The target was a poly(3-hydroxybutyrate) depolymerase from Rhodocyclales, possibly a single domain of it: MSDIVITRKHTLGLRKARAAAERVAADLQARFDLVYTWSDSNSLVFDRPGVAGQLALARHEVALTVRLGLFYRPFRAALEDEIHAYFDREFAG

Its site was an aromatic-rich patch of loops and helices with several charged side chains. The binder began as this nanobody: QVQLVESGGGLVQAGGSLRLSCAASGNISSIKGVGWYRQTPGSQRELVATILARETLAAGNTNYVDSVKGRFTISGDNAKNTVYLQMSSLKPEDTAVYYCNLFVRGSDTGRLYAYWGQGTQVTVSS

Backbone model:
Amino acid sequence: MSDIVITRKHTLGLRKARAAAERVAADLQARFDLVYTWSDSNSLVFDRPGVAGQLALARHEVALTVRLGLFYRPFRAALEDEIHAYFDREFAG
Amino acid sequence: QVQLVESGGGLVQAGGSLRLSCAASGNISSIKGVGWYRQTPGSQRELVATILARETLAAGNTNYVDSVKGRFTISGDNAKNTVYLQMSSLKPEDTAVYYCNLFVRGSDTGRLYAYWGQGTQVTVSS
């Protein structure tokens, strides 16, 4: 069961979508110290105490799911708003 | 940029007390939440105590895991940008590295950030 679920359409294609996903992941790492890894060519997983998630790429779609631990759950709406702003910049062009 | 400095750990006999501090410096407009976590080798970092801030840390809602209720007290001082974990009636099973985690709004960007301290060792001998 996920606390944040975001699906966005994009027209980047997979190569550019991977680059965009990496930029999003790098910013999240810098701001929240989230460690990320590519679990396959089209999926990123990230994890830190209190936050876990997956970003999945398709040719025309990006999907993000995030689970929040007890500490971060009260901030779900604010975090979701910030992620939408990132996706607006990186995926909706 | 924000830096956290944790202190107050050490070796203490069972039944004793320690006060951990986590001092924040840098571009903070507000601290939204405070978490203290602990970790033993081979285990995941576990939450111990939290403050969900209101206008101040002192007015915030506190929460504790059952294993520390009545023994640990989390608090904060906005004037010093410092948060504390007062640990009393310490037991050997409280031995761990303790980490503070601050969830803040940055004053230079207006964005949300989470910062972790590097950890401080607490060792409780029998």

Numbering is sequential along each chain, without an antibody scheme. Nothing was measured at the bench: every structure and outcome was computed.

At the start, binder F103 in CDR3 lay against target F32, F71, Y72, F75 and L79. The backbone further along that loop hydrogen-bonded to target R31 and E82, while framework residues covered target P49.

## Variant 1

The predicted effect of K32L+R111L+L112M on binding, judged against the start, was an improvement, and the variant became the current lead. In CDR1, L32 touched target F75 as lysine had, but without a charge. In CDR3, L111 gave up a salt bridge to target D27 and a hydrogen bond to target Y86, but removed a like charge beside target R31 and rested on target R31 and E82. M112 kept the backbone hydrogen bonds and traded target F32 for target L79, which binder F103 released. Less repulsion and better hydrophobic matching may both have helped.

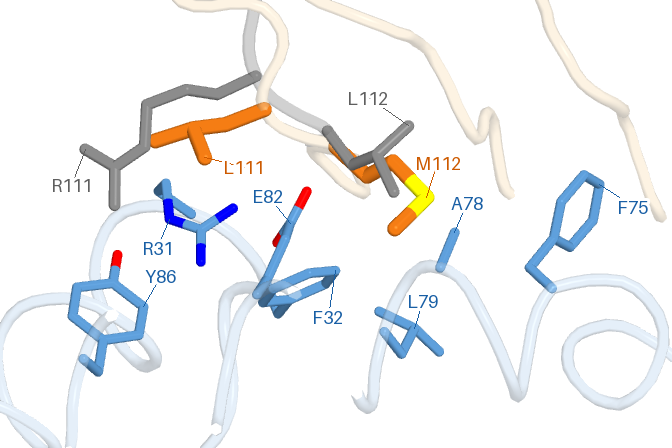
L112M and R111L near target R31, F32, L79 and E82, with old side chains gray, new ones orange and target residues blue. In every panel, a dashed line is a polar contact in that particular model; only those that persist from model to model count as bonds in the text.

## Variant 2

Under V34F+F103Y+Y113K, the modelled interface became far weaker, and no reliable pose emerged. In the current lead, V34 grazed target F71, F103 sat among the target's aromatic rings, and Y113 leaned on target R31. Extra bulk, a hydroxyl in a hydrophobic cluster and a lysine beside arginine were all plausible causes.

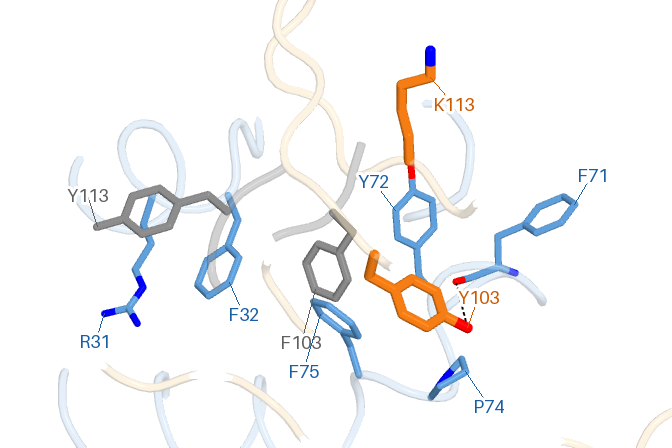
F103Y and Y113K with target R31, F32, F71, Y72 and F75.

## Variant 3

With G35R+R105W+L111I, predicted affinity decreased sharply, and the binder could not be placed with confidence. G35 had only brushed target F71, and R105 target A78 and E82, so bulkier replacements may not have fitted. Isoleucine, branched nearer the backbone, may also have disturbed the fit L111 had against target R31 and E82.

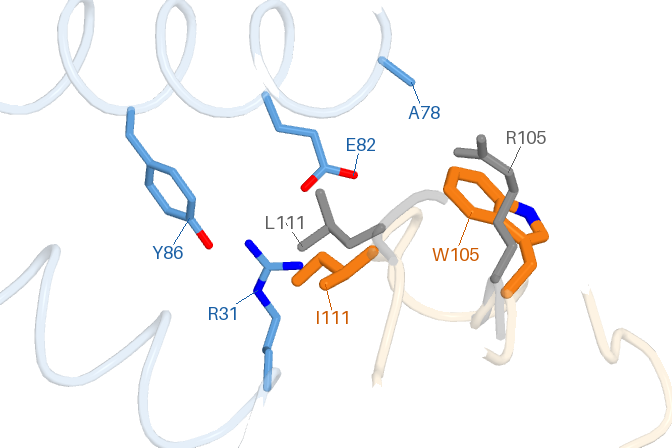
R105W and L111I laid onto the earlier pose, beside target R31, A78, E82 and Y86.

## Variant 4

For F103R+L111A+A114L, the model expected binding to fall steeply. It gave no dependable pose, leaving only the old contacts as clues. Arginine brought charge to a position surrounded by target aromatics, alanine removed most of the side chain facing target R31, and leucine enlarged a residue already close to target F32 and Y72.

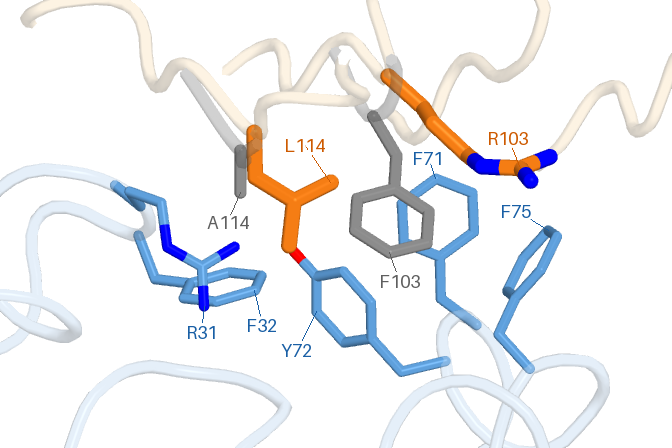
F103R and A114L laid onto the earlier pose, with target R31, F32, F71, Y72 and F75.

## Variant 5

The predicted grip of the L111Q variant loosened. Leucine had rested against target R31 and E82, whereas glutamine found no consistent partner and the binder adopted a different pose. This single mutation suggested that a nonpolar side chain suited the spot, perhaps because arginine and glutamate both offer hydrocarbon stems beneath their charged tips.

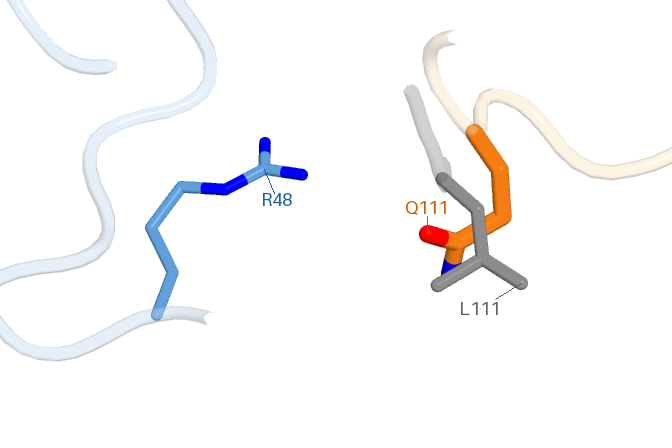
L111Q with target R48, the old binder laid onto the new pose.

## Variant 6

Bearing N101S+G110A+Y113I, the nanobody was predicted to bind much less strongly, and its placement became uncertain. N101 had hydrogen-bonded to target Y72, which the shorter serine might not reach. The other mutations restricted a flexible glycine near target E82 and removed the ring lying against target R31. Their contributions could not be separated.

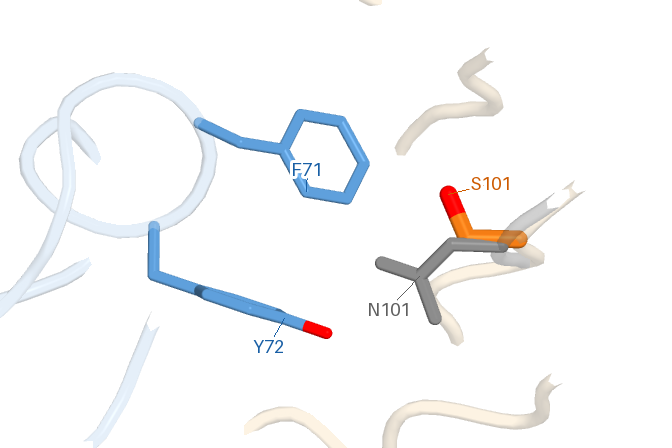
N101S laid onto the earlier pose, near target F71 and Y72.

## Variant 7

The computed effect of G35T+M112R+A114W, against the current lead, was a large reduction in binding. No trustworthy complex resulted. M112 had touched target A78 and L79, a nonpolar surface probably ill suited to arginine despite nearby target E82. Threonine added bulk beside target F71, and tryptophan may have crowded the backbone hydrogen bond between binder A114 and target R31.

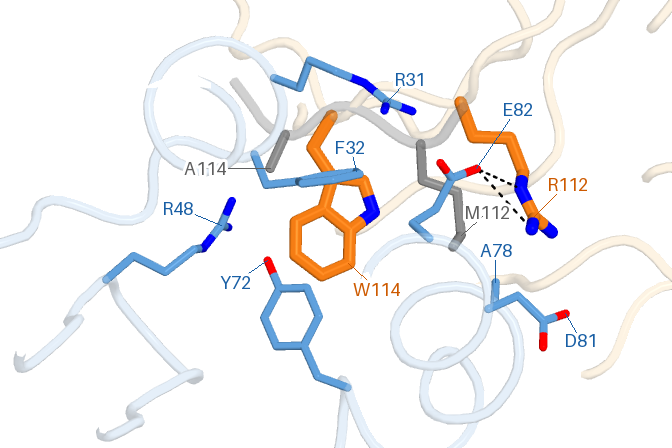
M112R and A114W with target R31, F32, Y72, A78 and E82.

## Variant 8

Under L52I+V104E, the modelled interface became stronger, and both mutations entered the current lead. In CDR2, L52 had touched target P74 and F75; I52 kept the latter and exchanged the proline for target F71. Framework L47 also gained target L70. Binder position 104 made no lasting contact as either valine or glutamate. A better fit to the aromatic loop was plausible, although an indirect contribution from E104 could not be excluded.

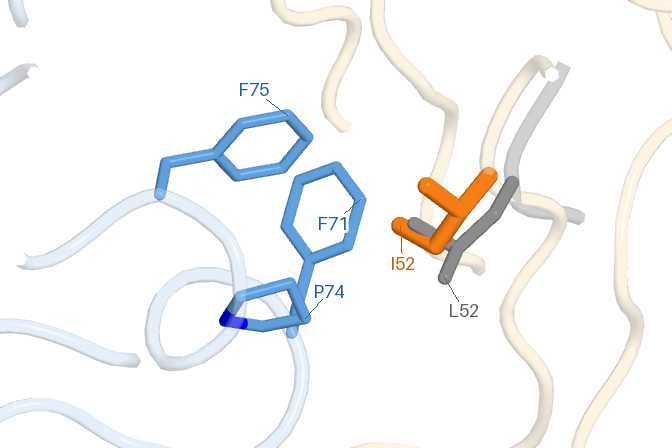
L52I beside target F71, P74 and F75.

## Variant 9

With F103L, predicted affinity increased, and the mutation was carried forward. Leucine retained target F71, Y72 and F75 but lost target F32, while binder M112 gained target F75. A ring was evidently not required here: a smaller, still hydrophobic side chain may have let the neighbouring methionine settle further into the cluster.

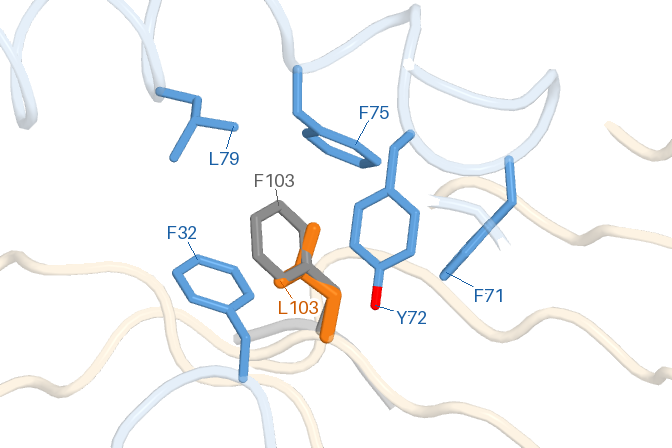
F103L among target F32, F71, Y72, F75 and L79.

## Variant 10

For T50H+M112E, the model expected binding to fall a long way, and it found no convincing arrangement. T50 had sat against target F71, where histidine may have been too large. Glutamate replaced a methionine lying on target F75, A78, L79 and E82, which would put negative charge on a mostly nonpolar surface and next to another acid.

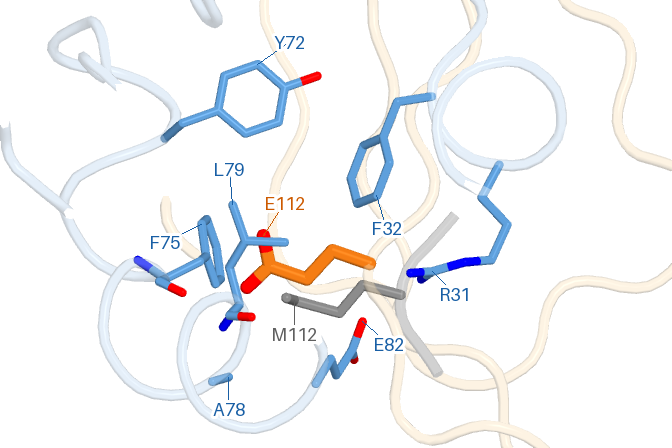
M112E laid onto the earlier pose, with target R31, F75, A78, L79 and E82.

## Variant 11

The computed grip of the G110S+L111W+Y113K variant loosened greatly. S110 lost glycine's faint contact with target E82. W111 kept target R31 and E82 and also reached target A85 and Y86, so broader contact did not ensure a better result. K113 still touched target R31, possibly at an electrostatic cost, but the contacts did not clearly explain so large a drop.

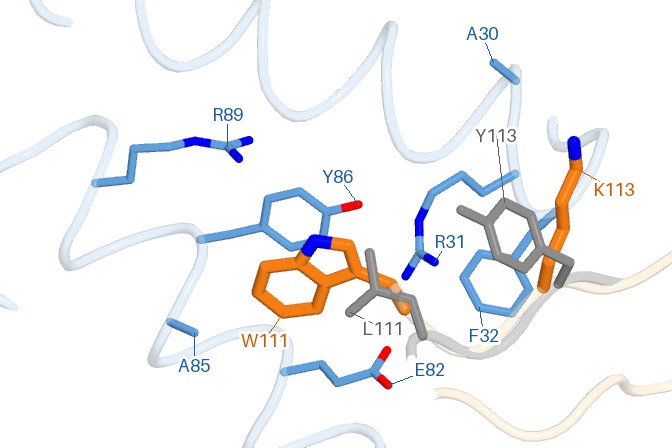
L111W and Y113K near target R31, E82, A85 and Y86.

## Variant 12

Bearing T50G+R105K+G110S, the binder was expected to bind far less strongly. G50 only skimmed target F71, which threonine had pressed against, and binder L103 lost that ring too. K105 lost arginine's marginal contacts with target A78 and E82, while S110 stayed just within reach of target E82. Uncovering target F71 seemed the likeliest cause, though T50G was not tested alone.

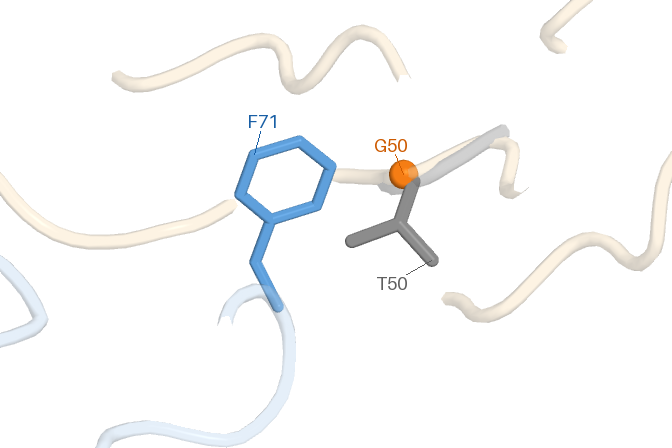
T50G beside target F71.

## Variant 13

The predicted effect of L103Y+L111K was a large reduction in binding relative to the current lead, with no credible pose. Tyrosine put a larger, polar-tipped group where leucine had fitted among target F71, Y72 and F75. Lysine returned positive charge to the vicinity of target R31. Either could have been costly.

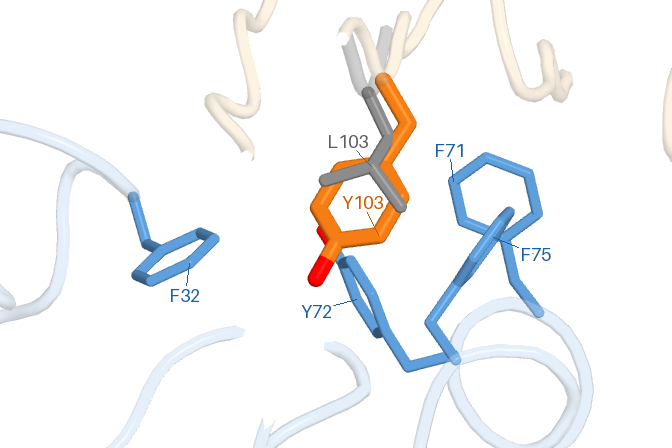
L103Y among target F32, F71, Y72 and F75.

## Variant 14

Under N101D, the computed interface became stronger, and this variant became the current lead. Aspartate preserved asparagine's contact with target F71 and its hydrogen bond to target Y72. It added packing against that tyrosine and a salt bridge to target R48. Since the two side chains are nearly the same shape, the gain probably came from the complementary charge.

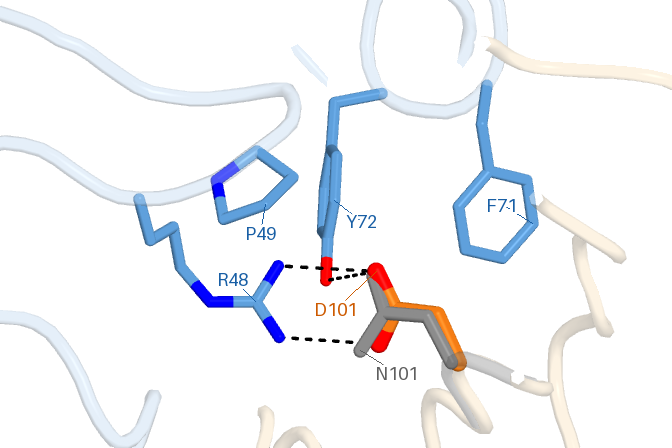
N101D with target R48, P49, F71 and Y72.

## Variant 15

With L103N+M112F, expected affinity decreased sharply. N103 gained a hydrogen bond to target Y72 but lost target F75. F112 kept the backbone hydrogen bonds and its contacts with target F75, A78 and L79, but lost target F32. The new polar bond apparently could not repay the poorer coverage of the target's rings.

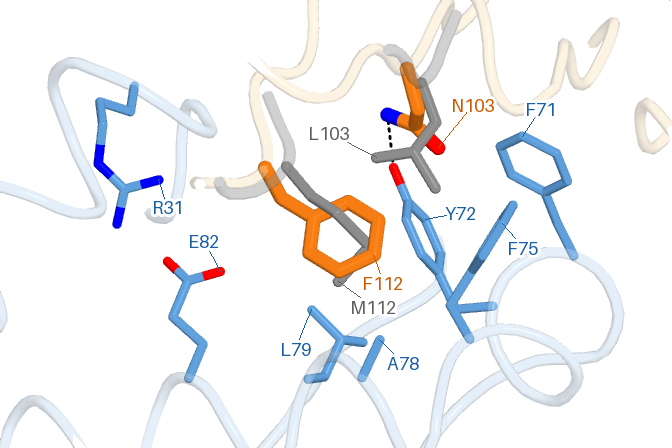
M112F and L103N with target R31, F71, Y72, F75, L79 and E82.

## Variant 16

For G33F+D101G, the model expected binding to fall heavily, and the pose was left unresolved. Glycine at binder position 101 removed the side chain that linked target R48 and Y72. Phenylalanine at binder position 33 introduced a large ring where glycine had just grazed target F71, possibly causing crowding.

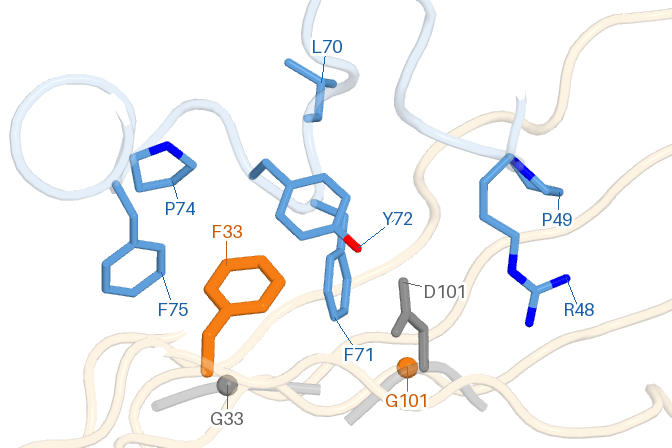
D101G and G33F with target R48, F71, Y72 and F75.

## What the predictions favored

The best design was variant 14, carrying K32L+L52I+N101D+F103L+V104E+R111L+L112M. It had a confidently modelled interface and was predicted to bind far better than the start.

Final sequence: QVQLVESGGGLVQAGGSLRLSCAASGNISSILGVGWYRQTPGSQRELVATIIARETLAAGNTNYVDSVKGRFTISGDNAKNTVYLQMSSLKPEDTAVYYCDLLERGSDTGLMYAYWGQGTQVTVSS

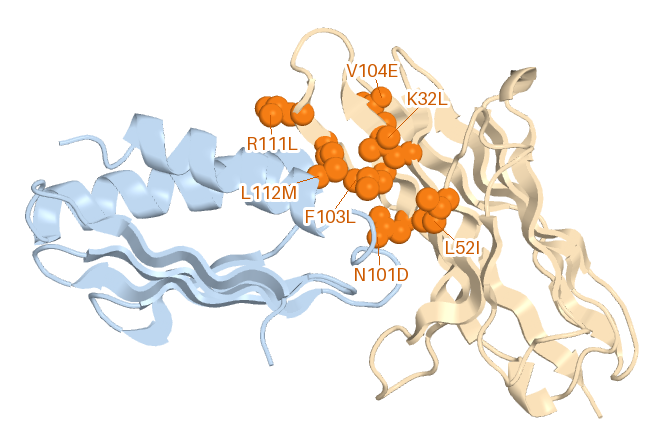
The whole final complex, with the target pale blue, the binder pale orange and side chains that differ from the start as orange spheres.

The predictions favored medium-sized, mostly aliphatic side chains around target F71, Y72 and F75, supplied by binder L32, L47, T50, I52, L103 and M112. They also favored aspartate at binder position 101, pairing with target R48 and Y72, and leucine over glutamine at position 111. Of the retained mutations, only F103L and N101D were introduced alone.

The backbone of binder M112 held target R31 and E82, and that of the small A114 also bonded to target R31, with binder Y113 alongside. Framework Y37, R45 and W116 covered target P49.

The predictions disfavored variants with polar or charged groups at binder position 103, charge or phenylalanine at 112, lysine at 111 or 113, glycine or histidine at 50, a shortened 101, or added bulk at 33 to 35 and 114. Those warnings all came from combined mutations, so each remained tentative for any single position.